Side-chain edits in a minibinder against a Staphylococcus delphini DUF3870 protein

The target is a DUF3870 domain-containing protein from Staphylococcus delphini: MGENNTILVTGFAQLPKGTPLYELHRHIACVLEIDLETAIITDASFNFILSTTNQFLSSLVIGYCLHDGIVELSKTIQTKFISGEQKALIQSINACFDRYQYFLERSRQ

The starting design is an 83-residue minibinder: SEEDKEEVIEKIRIFLQMFKDAVDQGNERKMKLVILAFFLFIADVENGDYNPADVELDPSFVKKMSPEDIIELMEAYLERFEQ

The predicted pose of the binder on its target:
């Protein structure tokens, strides 16, 4: 962990009322570990109720390369994760990407 | 300013639940991921400046804390913000 050239970013998105997760937390949380050399997502964690949901979502995002942003990842999620929480999930991932870009901008100074 | 105590409290509860879930699964990698994310979040809240390079956990420090110690730490932060 400490010898890997990776960083962590977190992102949150507010859920619409009436979704199952809203009743528990009101937000989706996304945690991404990103390899700084390759821009590949190396690990991910989410706050959904069922562990199988969290494992499935992790499997969708791990290995994705962020060089070109999250558009293709969003399409994958839209195709494979059919839930009222889908848009909020994508927003939480976009928040992670924004923090990653902010970190990269600060690192060049 | 809509980022008030209530939102901070809710987000700490989210990290606490994610950590407990990782413990229940025996997933040491996810446990480390969540506790690091938690400290980055706390640094952001307290300093207003999110920078992963500013929050480095000494692996030996985290290695010495039991899962129960980490849960107690998160609960202490929660109590601090609820006052």

The site spans the target's strands and neighbouring loops. Binder helix 1 lies against target Phe12, His25 to His27, and Ser45 to Asn47. Helix 2 covers target Leu8 and Val31 and forms salt bridges with target Glu33, Asp43 and Arg99. The binder loop that follows runs along the backbone of target Leu8 and Thr10 and reaches target Phe103.

All structures and binding outcomes here come from computation, not experiment. Each variant is made from the template, meaning the best design so far, and edited positions always belong to the binder.

The first variant changes Glu10 to Arg in helix 1. The glutamate rests against target His25 and hydrogen-bonds to the backbone of target Arg26. In this variant, predicted binding is weaker than in the template. Arg10 lies against target Arg26, and binder Tyr50 loses its hydrogen bond to the backbone of target Thr10. Repulsion between the neighbouring arginines is the likely cause, and Glu10 stays.

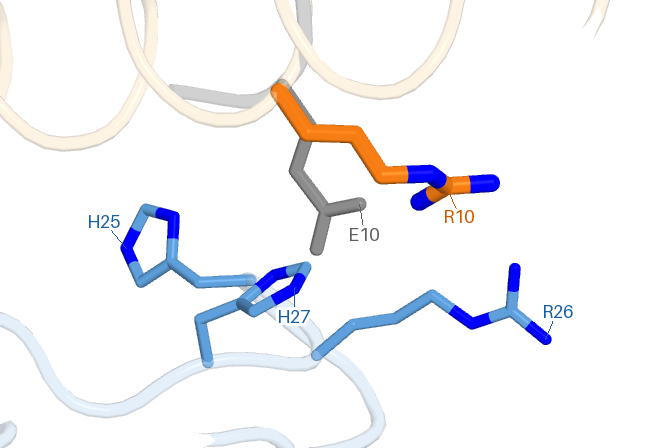
Glu10 to Arg beside target His25, Arg26 and His27, with the old side chain in gray, the new one in orange and target residues in blue. Here and below, any dashes link polar atoms that lie close in one sampled model; the text follows the consensus of the predictions, so the two can differ.

Asp21 to Gln alters a helix 1 residue that has no lasting contact with the target. After this edit, the binder is expected to gain affinity over the template. Gln21 hydrogen-bonds to target Asn54 and the backbone of target Ile49, and touches target Ser51. Binder Gln17 also gains hydrogen bonds to target His25 and the backbone of target Asn47 and Phe48. The longer, neutral amide probably reaches these partners and donates hydrogen bonds as aspartate cannot. Gln21 enters the template.

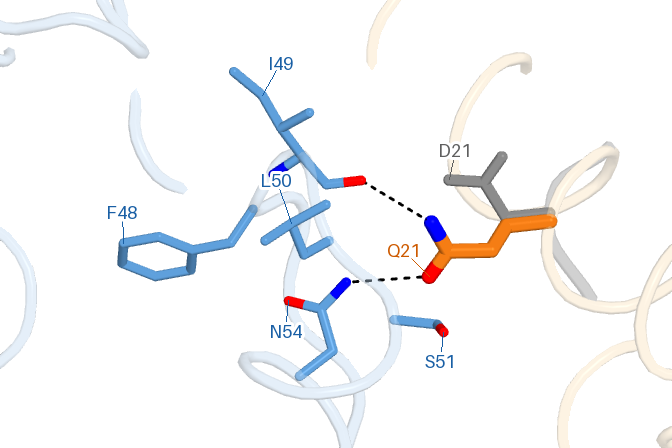
Asp21 to Gln, with target Ile49, Ser51 and Asn54.

Lys11 to His replaces a helix 1 side chain that lies on target Phe12. The predicted result is a loss of affinity. His11 touches both Phe12 and His27 of the target, while binder Phe15 loses contact with target Thr10. The rigid, polar ring may disturb the neighbouring packing, and the template keeps Lys11.

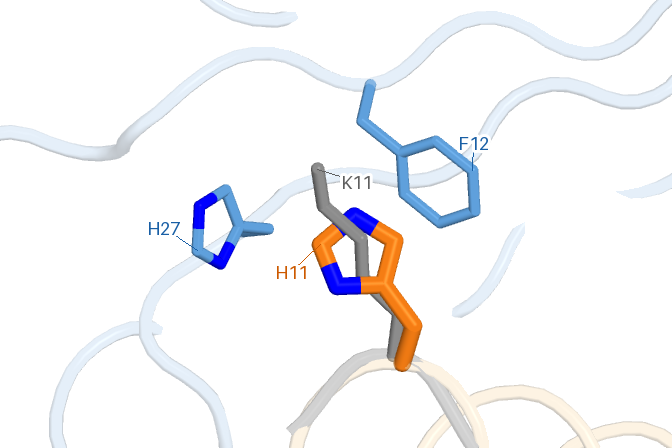
Lys11 to His, with target Phe12 and His27.

The next variant combines Gln17 to Met in helix 1 with Arg29 to His and Leu36 to Thr in helix 2. Gln17 hydrogen-bonds to target His25, Asn47 and Phe48, Arg29 forms salt bridges with target Glu33 and Asp43, and Leu36 touches target Leu8. The variant's modelled binding parallels that of the template. Met17 trades the hydrogen bonds for packing against target His25 and Asn47. His29 hydrogen-bonds to target Glu33 and touches target Asp43, Thr36 still meets target Leu8, and binder Leu33 parts from target Ala44. The edits may be individually neutral or may offset one another, and none is kept.

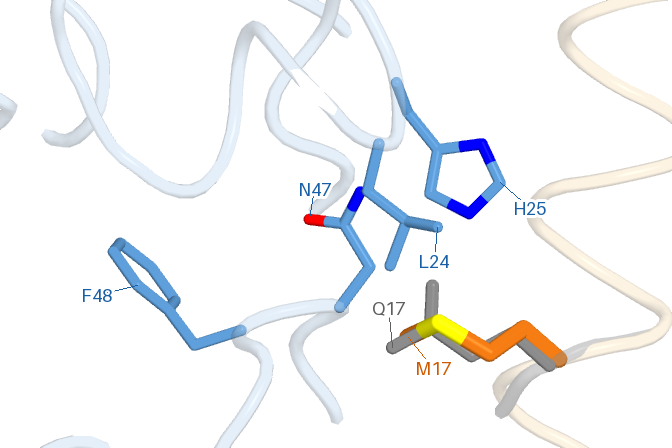
Gln17 to Met, with target His25, Asn47 and Phe48.

Ala53 to Met enlarges a loop residue that sits against target Phe103. Predicted binding after this edit remains comparable. Met53 meets the same ring, and the salt bridge from binder Asp49 to target Arg106 disappears. The extra length apparently finds no new partner, so Ala53 stays.

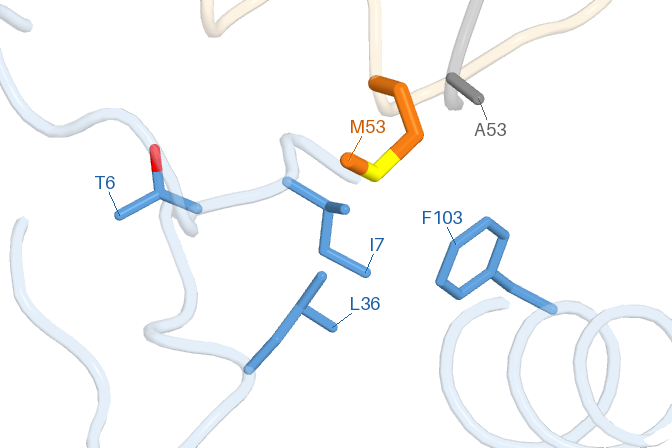
Ala53 to Met, with target Thr6, Ile7, Leu36 and Phe103.

Gln17 to Phe replaces the amide that hydrogen-bonds to target His25 and the backbone of target Asn47 and Phe48. The binder carrying this edit is predicted to outperform the template. Phe17 lies against all of those residues and also target Ile49. Binder Glu10 shifts from target His25 toward target Arg26 and gains hydrogen bonds to target His27. Broad coverage by a ring seems to be worth more here than the glutamine's hydrogen bonds, which must compete with water. Phe17 is carried forward.

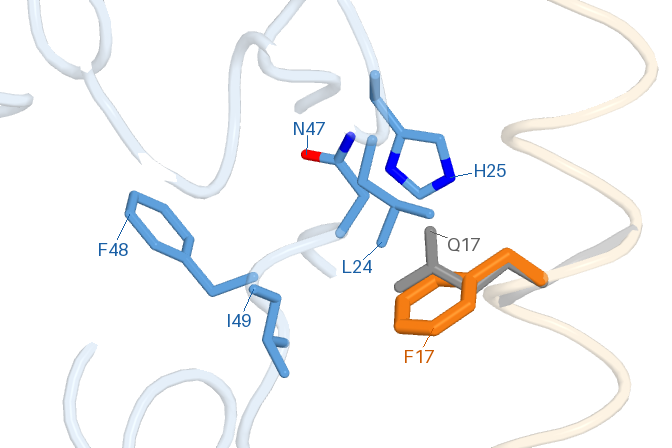
Gln17 to Phe, with target His25, Asn47, Phe48 and Ile49.

Gln21 to Pro changes the helix 1 residue that engages target Ile49, Ser51 and Asn54. In this variant, the computed association is weaker than in the template. Pro21 makes no persistent contact, binder Phe15 leaves target Thr10, and binder Leu33 leaves target Asp43. Proline lacks the hydrogen-bonding side chain and tends to distort helices, and either effect could contribute. Gln21 is retained.

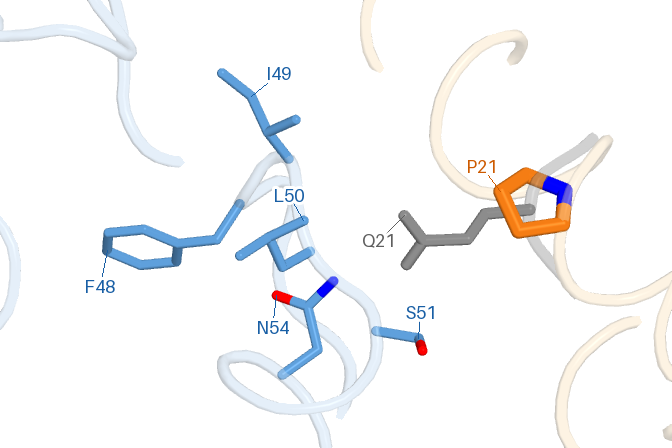
Gln21 to Pro, with target Ile49, Ser51 and Asn54.

Phe17 to Ser puts a small polar group in place of the ring that covers target His25 and Asn47 to Ile49. After this edit, the binder is expected to lose affinity relative to the template. Ser17 only grazes target His25. Serine is probably too short to span the patch, and Phe17 stays.

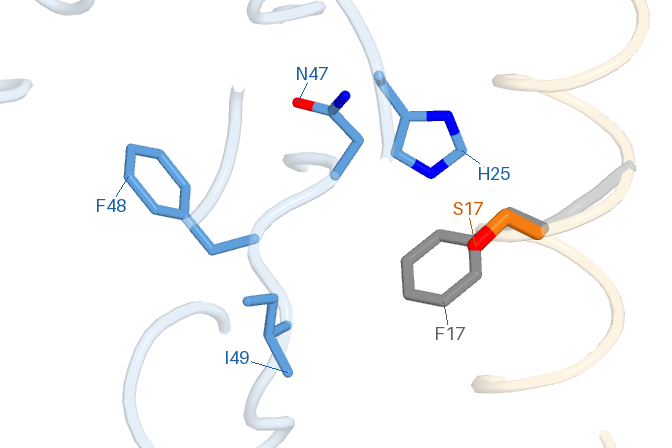
Phe17 to Ser, with target His25, Asn47, Phe48 and Ile49.

Another variant joins Glu10 to Asp and Ile14 to Arg in helix 1 with Tyr50 to Phe in the loop. Glu10 hydrogen-bonds to target Arg26 and His27, and Ile14 sits among target His25, His27 and Asn47. Tyr50 hydrogen-bonds to the backbone of target Leu8 and Thr10 and touches target Val9 and Arg99. The predicted result is a large loss of affinity. The variant cannot be placed reliably on the target, so its contacts are unknown. A bulky charge at position 14 and the missing hydroxyl at position 50 are plausible causes, but neither is tested alone. The template is unchanged.

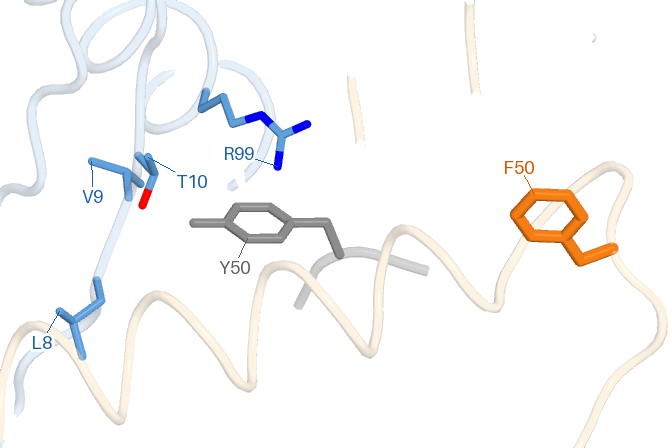
Tyr50 to Phe, with the variant laid onto the earlier design's pose beside target Leu8, Val9, Thr10 and Arg99.

Ala53 to Arg changes a loop residue that now only brushes target Phe103. This variant's predicted binding is level with the template's. Arg53 makes fuller contact with that ring but forms no salt bridge. As with methionine, a longer side chain here seems to add little, and the edit is set aside.

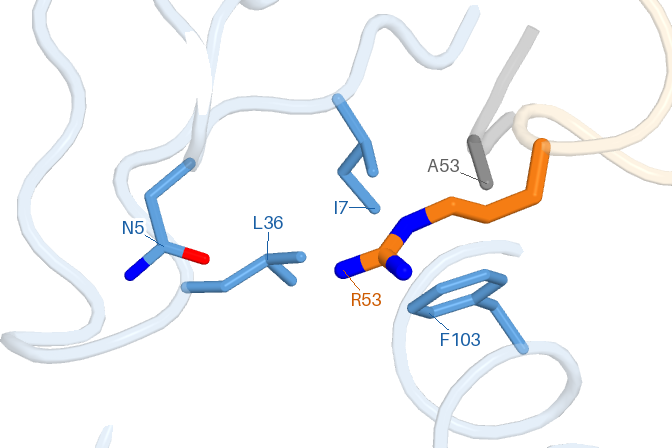
Ala53 to Arg, with target Asn5, Ile7, Leu36 and Phe103.

Leu40 to Tyr in helix 2 is paired with Glu56 to Ala in the loop. Leu40 rests on target Leu8, and Glu56 has a marginal contact with target Gly2. Modelled binding after these edits remains comparable. Tyr40 keeps the contact with target Leu8, Ala56 has no regular partner, and binder Pro52 loses touch with target Ile7. The ring may simply do the same job as leucine. Neither edit is adopted.

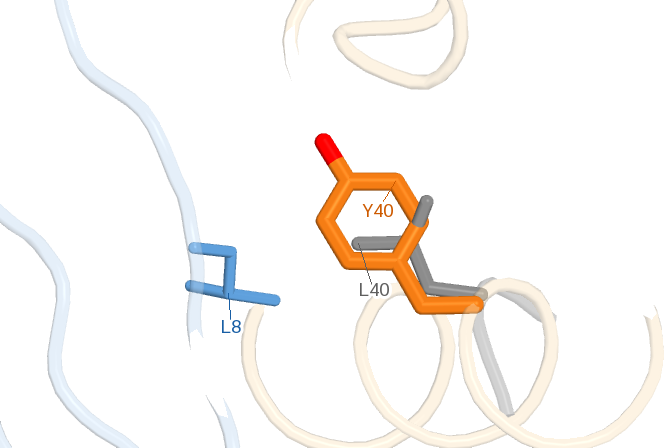
Leu40 to Tyr, with target Leu8.

Phe17 to Met substitutes a flexible hydrophobic chain for the ring lying on target His25, Asn47, Phe48 and Ile49. The binder carrying this edit is predicted to underperform the template. Met17 retains only target His25 and Asn47, while binder Glu10 returns to target His25 and loses its hydrogen bond to the backbone of target His27. Hydrophobicity alone appears insufficient, and the breadth of the ring probably matters. Phe17 remains.

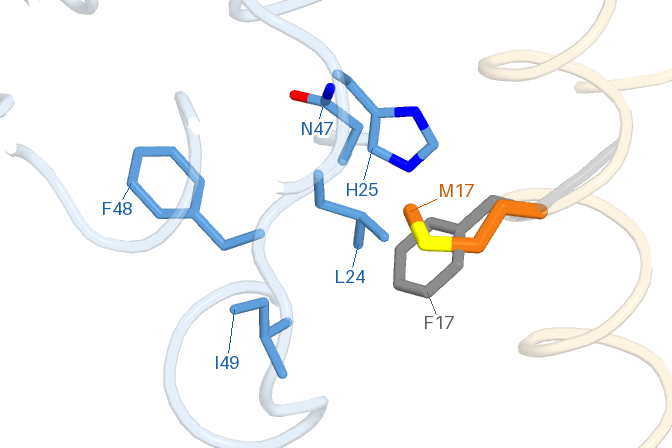
Phe17 to Met, with target His25, Asn47, Phe48 and Ile49.

Pro52 to Phe alters a loop residue nestled against target Ile7, Val9 and Phe103. In this variant, predicted binding is about as strong as in the template. Phe52 has no stable contact with the target. Hydrogen bonds from binder Glu10 and Tyr50 to the target backbone at His27 and Leu8 are lost, as is the salt bridge from binder Asp49 to target Arg106. These losses leave the even result unexplained, and Pro52 stays.

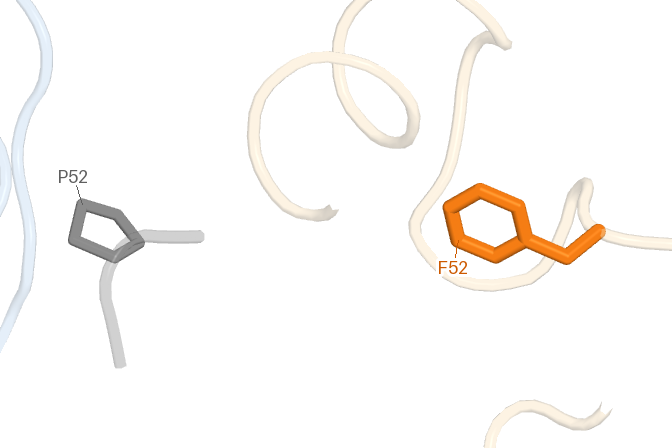
Pro52 to Phe, with the old binder laid onto the new pose and no target residue near enough to be drawn.

Leu36 to Lys in helix 2 comes with Val55 to Gln in the loop. Both original residues touch target Leu8. After these edits, the binder is expected to show higher affinity than the template. Lys36 keeps that contact and reaches target Met1, Gln55 skims target Thr6, and binder Asp49 loses its salt bridge to target Arg106. Lysine's hydrocarbon stem may preserve the packing while its charged tip stays in water, but the contacts do not clearly explain the gain or assign it to either edit. Both are carried forward.

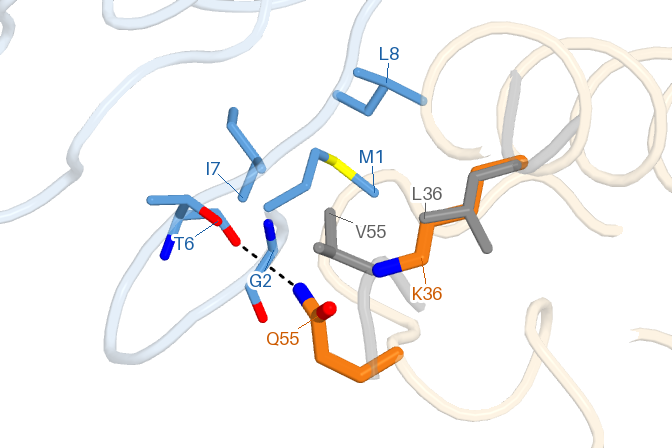
Val55 to Gln and Leu36 to Lys, with target Met1, Thr6 and Leu8.

Phe41 to Tyr adds a hydroxyl to a helix 2 ring that meets target Phe12. The prediction is parity in affinity. Tyr41 keeps the aromatic contact, and binder Gln55 gains a hydrogen bond to target Thr6. The hydroxyl finds no partner on the target, which probably makes the rings interchangeable. The template keeps Phe41.

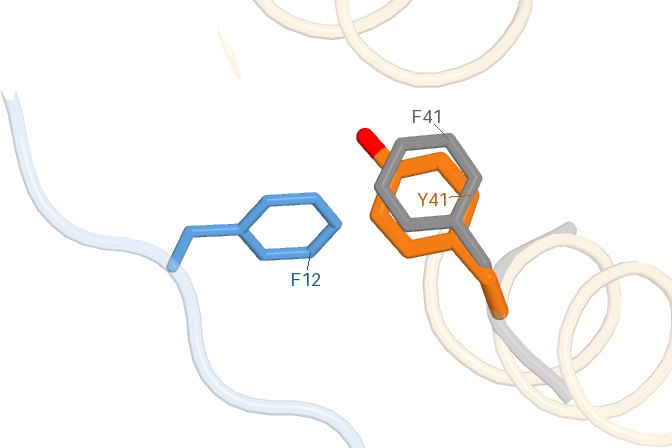
Phe41 to Tyr, with target Phe12.

Glu56 to Arg reverses the charge of a loop residue with no sustained target contact. The variant's computed binding parallels the template's. Arg56 is also unengaged, although binder Arg29 gains a hydrogen bond to the backbone of target Thr42. Position 56 probably faces solvent, and the edit is not kept.

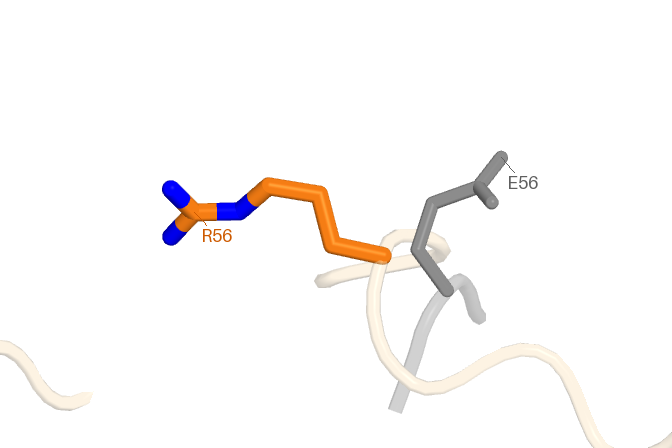
Glu56 to Arg, with no target residue near enough to be drawn.

Glu10 to Asp and Lys11 to Leu in helix 1 are combined with Leu57 to Ala in the loop. Glu10 touches target Arg26 and hydrogen-bonds to target His27, Lys11 lies on target Phe12, and Leu57 has no consistent target contact. Predicted binding after these edits improves. Asp10 forms a salt bridge with target Arg26, Leu11 touches target Phe12 and His27, and Ala57 remains unengaged. Binder Gln55 gains a hydrogen bond to the backbone of target Glu3 and a contact with target Asn4. The charge pair and a nonpolar side chain against the rings may both help, although no edit is isolated. Histidine at position 11 reaches the same rings with a predicted loss, so contact alone is not enough. All three edits are kept.

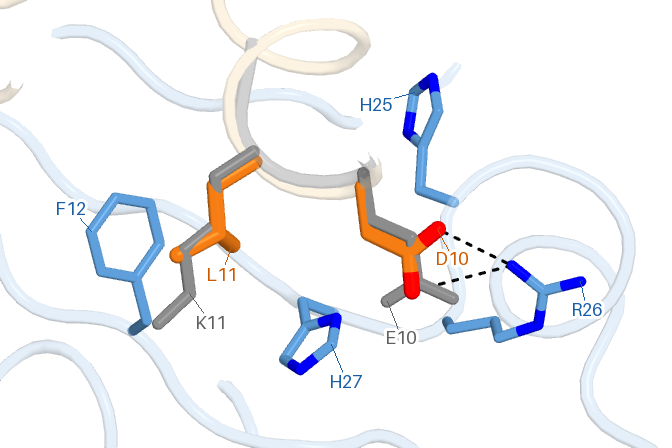
Glu10 to Asp and Lys11 to Leu, with target Phe12, His25, Arg26 and His27.

This variant is the best design overall, with a confidently modelled interface and far better predicted binding than the start. It carries Glu10 to Asp, Lys11 to Leu, Gln17 to Phe, Asp21 to Gln, Leu36 to Lys, Val55 to Gln and Leu57 to Ala.

Its sequence is: SEEDKEEVIDLIRIFLFMFKQAVDQGNERKMKLVIKAFFLFIADVENGDYNPADQEADPSFVKKMSPEDIIELMEAYLERFEQ

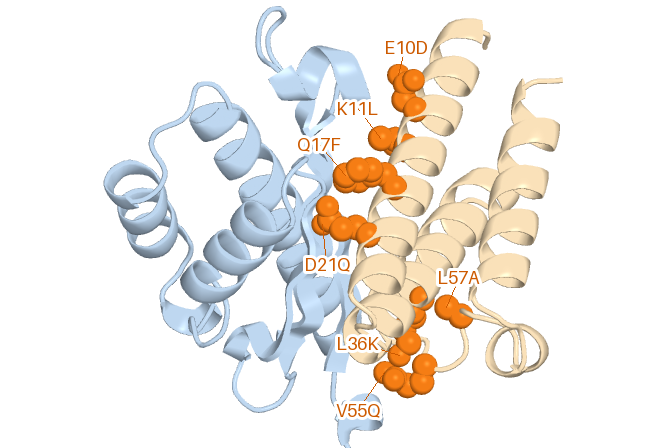
The whole final complex, with the target in pale blue, the binder in pale orange and side chains that differ from the start as orange spheres.

The predictions favor a binder whose helix 1 closely covers the target around His25 and from Asn47 to Asn54. The clearest preferences, each supported by single edits, are a broad aromatic ring at binder position 17 and a hydrogen-bonding glutamine at position 21. An acid at position 10 facing target Arg26 and a leucine at position 11 against target Phe12 and His27 also appear suitable. Their predicted gain comes only in combination, as does that of binder Lys36 and Gln55.

The rest of the modelled interface rests on nonpolar binder residues Ile14, Phe15, Met18, Leu33, Ala37, Leu40 and Phe41, on salt bridges from binder Arg29, Lys30 and Asp44, and on hydrogen bonds from binder Tyr50 to the target backbone, although most of these are not tested individually. The substitutions tried at binder positions 29, 40, 41, 52, 53 and 56 leave predicted binding about the same. The predictions disfavor arginine at 10, histidine at 11, serine or methionine in place of the ring at 17, and proline at 21. They weigh most heavily against combining Asp10, Arg14 and Phe50, and because Asp10 also occurs in the best design, the cautious choice is to keep isoleucine at 14 and tyrosine at 50.